# Mutations in a nanobody designed against a Cupriavidus response regulator

The nanobody covered a surface of its target, a response regulator from Cupriavidus, formed by a β-strand, the helices on either side of it and nearby loops. All structures and changes in binding described here were computed, and none was measured experimentally.

Target sequence: MRSLNWKLELVLRRALILDDDPNGASALCELLRQSGWDAQWCDDGEAMMLLAAGFRPQLLVLDLDMPRITGLEVARRLRAQPWAQQAVIVAFSGGRGDKMPSAVMEAGFDHFCPKPYRPEYLELWGAPRSGSG

Starting nanobody: QVQLVESGGGVVQAGGSLRLSCAASGSIYGIEIMAWYRQAPGNVRRLVAAIIVESGRTNYEDSVRGRFTISRDNAENTVSLQMNSLKPEDTAIYYCNVQQHFADIGYYAFSWGQGTQVTVSS

Structure prediction before any mutation:
Amino acid sequence: MRSLNWKLELVLRRALILDDDPNGASALCELLRQSGWDAQWCDDGEAMMLLAAGFRPQLLVLDLDMPRITGLEVARRLRAQPWAQQAVIVAFSGGRGDKMPSAVMEAGFDHFCPKPYRPEYLELWGAPRSGSG
Amino acid sequence: QVQLVESGGGVVQAGGSLRLSCAASGSIYGIEIMAWYRQAPGNVRRLVAAIIVESGRTNYEDSVRGRFTISRDNAENTVSLQMNSLKPEDTAIYYCNVQQHFADIGYYAFSWGQGTQVTVSS
């Protein structure tokens, strides 16, 4: 049955989504919650920076299709934070023709993957960062 | 996940040579680009050299062109960086990097090694 140790381990799965489409963002949050994540979403890069600093998520999913503040710049800002060195940052995009994978990687993303969400993604997103030890 | 194990770093006098090696293991399907990046103190991590697996085409940072050679051994999933005529400004932590492309679903995954220190003394 449950021990105190397994409960503590299960509670430490926090995810934060940046997406300006509230239907898509809320649907992804619900899917992650069904898989045991404490998931939240926001629709603005500045809100992402403020929420992430307090929430300290292990997983961040950034929509690259937003027209104004780019997800690439948000990822660079996140990676500059000491707490985010171990976080998995995912680039999530439905429009794939104008983003170069190397530019996405260099901005600090671990994964660059297409919409819509697929169940296979979560195994990849939940794994520790390569090189984190 | 791809595990990347770097080796070959160390201390060398200016004008000397080192060979870095990086072995990729684990979930190695779809490796499309293998690369070396470096990071000097107080600076961002920057590309040194890359090789495209399918074509063998290489690309180099201007400051290392003609001195460094990236090569790949397909049989061992190993990428190497031969560094000749080393200069003090080449001092940095060198990181192995792998970009995977799962073309069937349009998914990319990016992996980094732990880094290996290269120090060039004058």

Residues are numbered sequentially along each chain, not by an antibody scheme. In the starting model, the binder's CDR3 loop lay along target residues Asp110 to Pro114, while its Tyr37, Asn97, Gln99 and Trp112 gathered around target Met105. Each step mutated the parent, meaning the best design up to that point.

1. Ala109Ser changed a CDR3 alanine that only grazed target Asp110 and His111. The mutation was favored by the calculation and was carried forward. The serine formed a hydrogen bond with target His111, suggesting that a small hydroxyl suited this polar spot on the strand. Elsewhere, binder Gln99 gained a hydrogen bond to target Ser102, and binder Tyr107 lost contact with target Pro114.

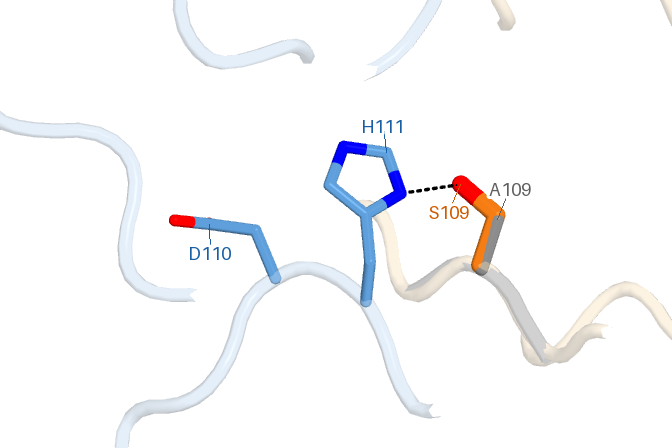
Ala109Ser is shown with the old side chain in gray, the new one in orange, and target Asp110 and His111 in blue. Each close-up shows one of several predicted models, with close polar atoms joined by dashes; the text counts only contacts that most of the models share.

2. Phe110Thr replaced a CDR3 ring that rested against target Pro101, Val104, Met105, Asp110 and Phe112, in a residue that also shared a backbone hydrogen bond with that aspartate. The modelled interaction became much weaker. The variant could not be placed reliably, but a small, polar threonine probably could not fill this largely hydrophobic pocket.

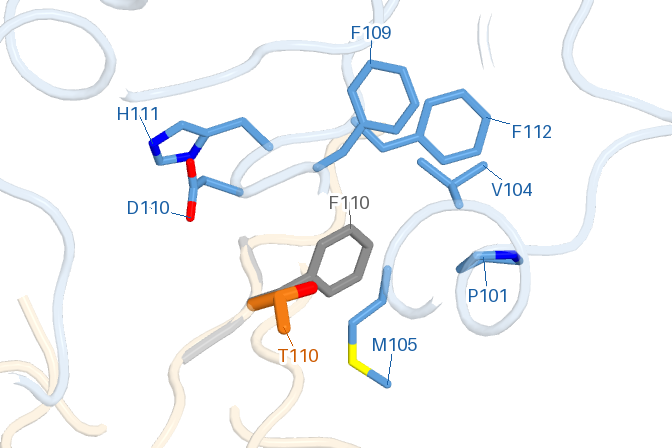
Phe110Thr is overlaid on the parent's pose, with target Pro101, Val104, Met105 and Phe109 to Phe112.

3. Tyr107Val altered a CDR3 tyrosine that hydrogen-bonded to target His111 and Trp125 and lay against target His111, Cys113, Tyr121 and Leu124. The modelled interaction grew stronger, and this variant became the parent. Valine kept only the contacts with target Cys113 and Tyr121, while binder Ile105 gained contact with target Glu120 and binder Gln99 lost its bond to target Ser102. The contacts alone did not explain the gain, although a β-branched residue may have suited the extended backbone here.

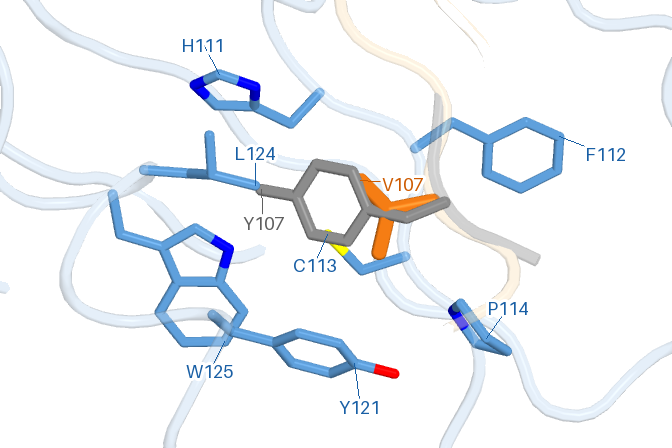
Tyr107Val is shown with target His111 to Pro114, Tyr121, Leu124 and Trp125.

4. Tyr108Ala shortened a CDR3 residue that touched target Pro101 and Phe112 and paired with the latter through a backbone hydrogen bond. The calculation disfavored it. Alanine preserved the pairing and touched target Met100, but binder Phe110 lost its contacts with target Pro101 and Phe112. The tyrosine ring may therefore have both covered nonpolar surface and helped seat its neighbor.

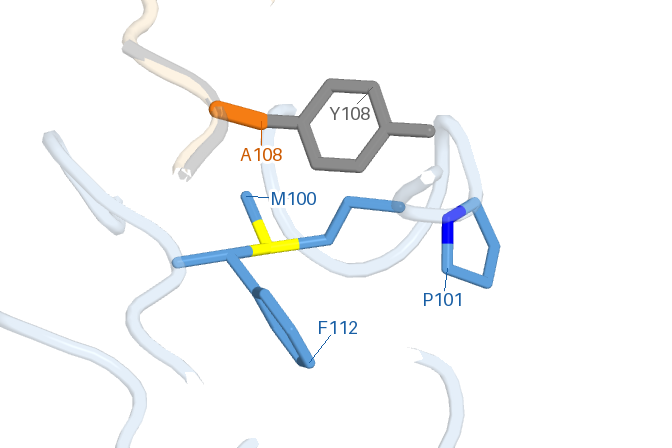
Tyr108Ala is shown with target Met100, Pro101 and Phe112.

5. His101Tyr changed a CDR3 residue with no consistent target contact. The modelled interaction stayed about the same, and the parent was retained. Tyrosine found no lasting partner either, which probably explained the lack of effect.

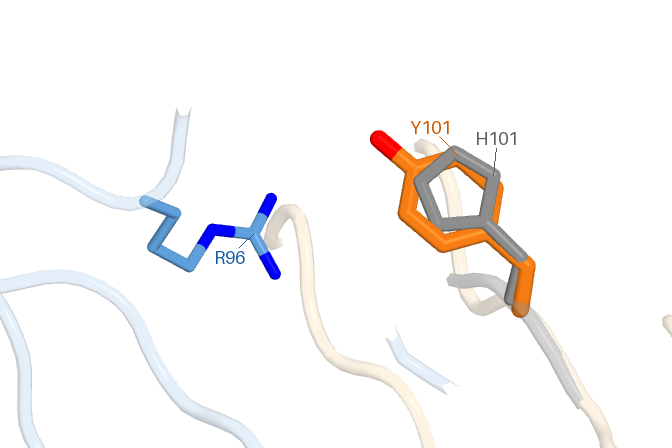
His101Tyr is shown with target Arg96.

6. Tyr29Arg introduced a positive charge in CDR1, where the tyrosine had no regular contact with the target. The calculation showed no clear preference, so the parent was kept. Arginine also made no persistent contact, and the position appeared to lie outside the interface.

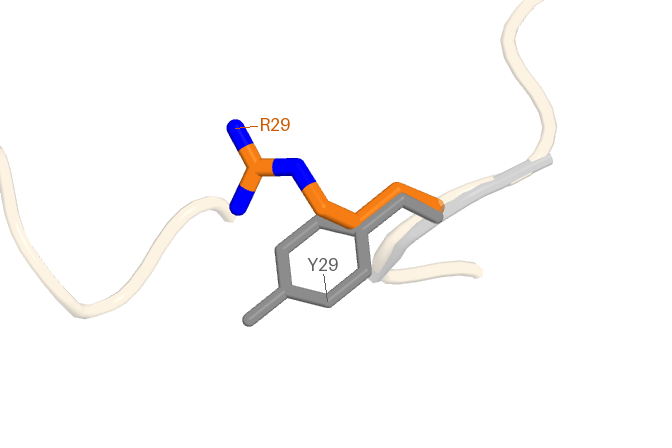
Tyr29Arg is shown with no target residue near enough to draw.

7. Phe110Ile put a branched aliphatic side chain in place of the ring lying among target Pro101, Val104, Met105, Asp110 and Phe112. It was strongly disfavored by the calculation. Isoleucine held the backbone bond but packed only against target Met100 and Met105. Binder Tyr37 lost target Glu106 and binder Asn97 lost target Met105, while binder Val107 and Tyr108 reached target Leu124 and Asp98, respectively. The binder seemed to have shifted, suggesting that the pocket required a particular shape as well as hydrophobicity.

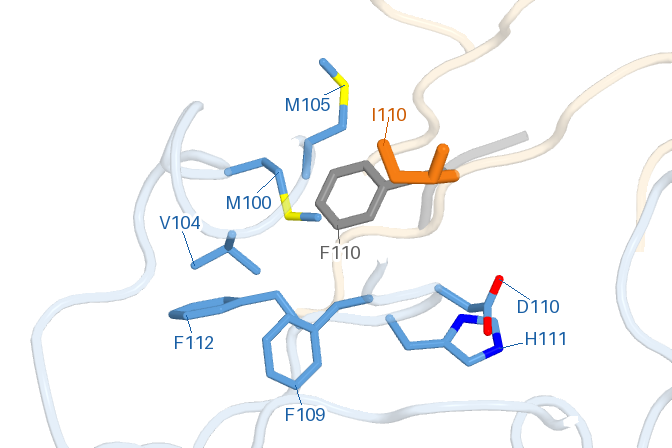
Phe110Ile is shown with target Met100, Val104, Met105 and Phe109 to Phe112.

8. Ile105Leu moved the branch point of a CDR3 side chain that leaned on target Arg118 and Glu120. The modelled interaction was essentially unchanged, and isoleucine was retained. Leucine touched the same residues, so either isomer could apparently lie along the nonpolar stems of these charged side chains.

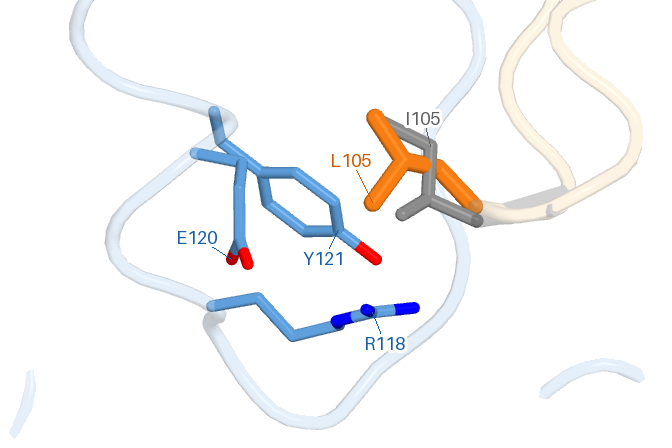
Ile105Leu is shown with target Arg118, Glu120 and Tyr121.

9. Ser109Ala restored the original residue, removing the hydroxyl that bonded to target His111. This weakened the modelled interaction. Alanine again only brushed target Asp110 and His111, supporting the inference that the hydrogen bond contributed to the gain in step 1.

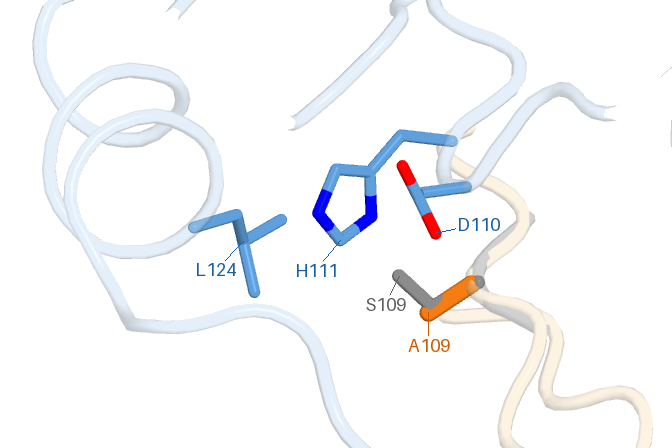
Ser109Ala is shown with target Asp110, His111 and Leu124.

10. Ser109Asn exchanged the same hydroxyl, the partner of target His111, for an amide. The calculation disfavored the exchange. Asparagine also hydrogen-bonded to that histidine, so the contacts did not account for the result. Its greater bulk or lower preference for a strand conformation may have been responsible.

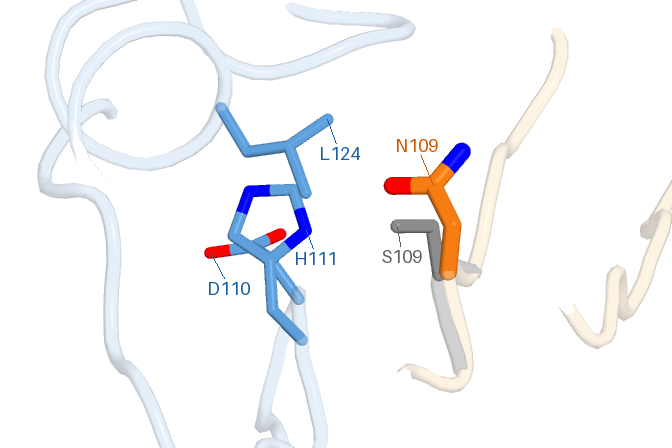
Ser109Asn is shown with target Asp110, His111 and Leu124.

11. Tyr108Pro replaced the tyrosine that covered target Pro101 and Phe112 and paired with the strand backbone. The modelled interaction weakened sharply, and no dependable placement emerged. Proline lacks an amide hydrogen and restricts the backbone, so it probably disrupted the pairing that alanine had preserved, in addition to removing the aromatic ring.

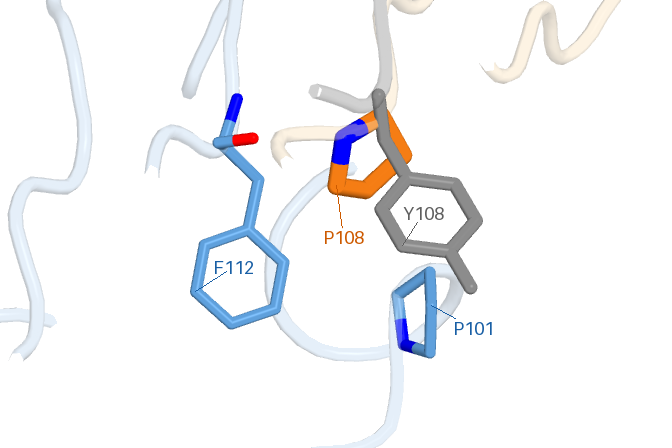
Tyr108Pro is overlaid on the parent's pose, with target Pro101 and Phe112.

12. Gly106Thr added a side chain at a CDR3 position in glancing contact with target Phe112 and Pro114. The mutation was disfavored by the calculation. Threonine made the same faint contacts, which left the loss unexplained. The loop may have needed a backbone conformation more accessible to glycine.

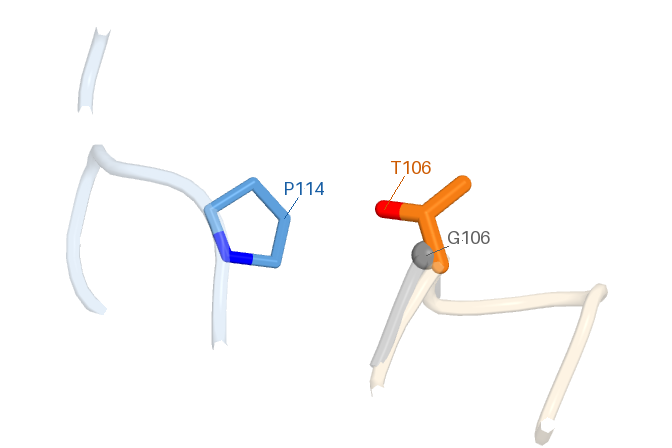
Gly106Thr is shown with target Pro114.

13. Phe110Tyr added a hydroxyl to the ring seated against target Pro101, Val104, Met105, Asp110 and Phe112. A much weaker modelled interaction resulted. Tyrosine kept the backbone pairing, hydrogen-bonded to the backbone of target Pro101 and reached target Phe109 and His111, but lost target Phe112. Burying the hydroxyl and repositioning the ring probably cost more than the new bond returned.

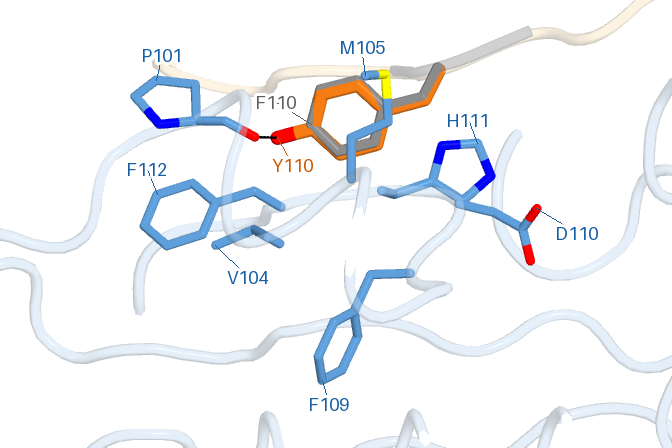
Phe110Tyr is shown with target Pro101, Val104, Met105 and Phe109 to Phe112.

14. Gln99Trp enlarged a CDR3 residue that rested on target Met105. The calculation disfavored this variant. Tryptophan spread over target Pro101, Ser102 and Met105, while binder Phe110 lost contact with target Val104. The bulky indole may have gained its contacts at the expense of the phenylalanine's fit.

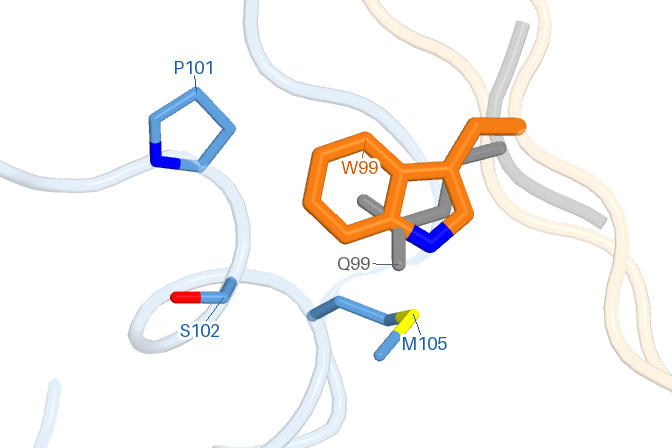
Gln99Trp is shown with target Pro101, Ser102 and Met105.

15. Tyr108Asp placed a negative charge where the tyrosine had lain against target Pro101 and Phe112. The modelled interaction became weaker. Aspartate formed a salt bridge with target Arg96 and kept both the backbone bond and the proline contact, but no longer packed against target Phe112. The charge pair apparently could not replace the ring's nonpolar packing.

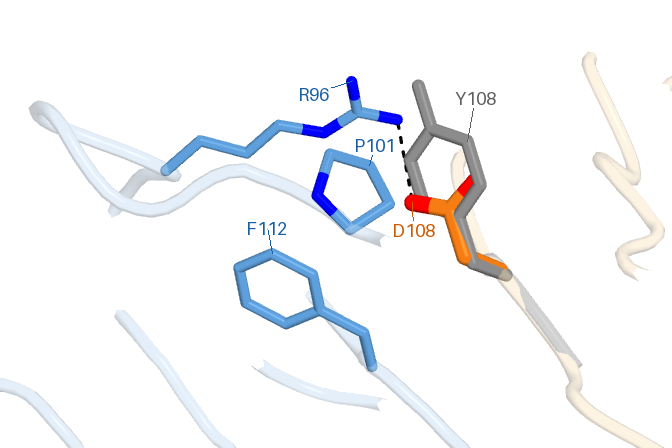
Tyr108Asp is shown with target Arg96, Pro101 and Phe112.

16. Ile105Pro substituted a cyclic residue for the isoleucine beside target Arg118 and Glu120. It was disfavored by the calculation. Proline touched target Pro114, Arg118 and Tyr121, and binder Gln99 regained its bond to target Ser102, but binder Phe110 lost target Phe112. Since leucine had been tolerated, proline's backbone constraint may have altered how the loop lay on the strand.

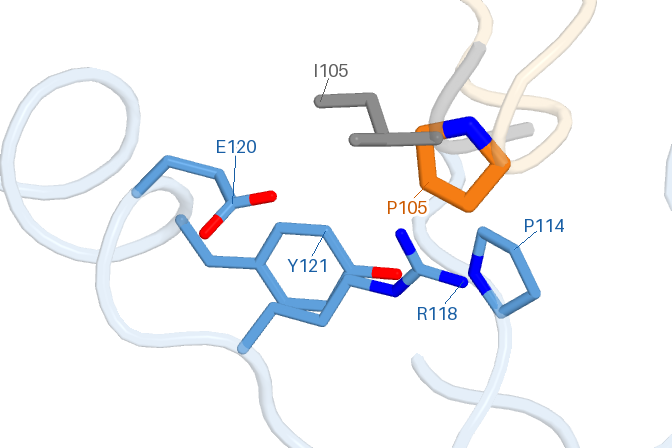
Ile105Pro is shown with target Pro114, Arg118, Glu120 and Tyr121.

The best design came from step 3 and carried Ala109Ser and Tyr107Val. Its modelled interaction was much stronger than that of the starting nanobody, and its interface was predicted with confidence.

Final nanobody: QVQLVESGGGVVQAGGSLRLSCAASGSIYGIEIMAWYRQAPGNVRRLVAAIIVESGRTNYEDSVRGRFTISRDNAENTVSLQMNSLKPEDTAIYYCNVQQHFADIGVYSFSWGQGTQVTVSS

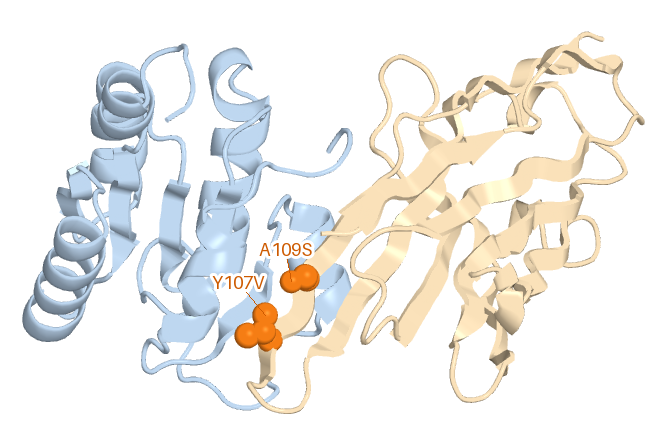
The final complex is shown with the target in pale blue, the binder in pale orange and the side chains that differ from the start as orange spheres.

Overall, the predictions favored a CDR3 that paired its backbone with target Asp110 and Phe112 through binder positions 110 and 108. At binder position 110 they called for phenylalanine in the hydrophobic pocket between helix and strand, with threonine, isoleucine and even tyrosine all strongly disfavored. Along the same loop, they preferred tyrosine at 108 over target Pro101 and Phe112, a small serine at 109 bonded to target His111, a compact valine at 107 against target Cys113 and Tyr121, glycine at 106, and isoleucine or leucine at 105.

Binder Tyr37, Asn97, Gln99 and Trp112 still surrounded target Met105 in the final model, although only Gln99 was varied. The mutations tried at binder positions 29 and 101 made little difference. The predictions argued against proline at binder positions 105 and 108, added bulk at 99 or 106, and trading well-fitted aromatic packing for an extra hydrogen bond or salt bridge.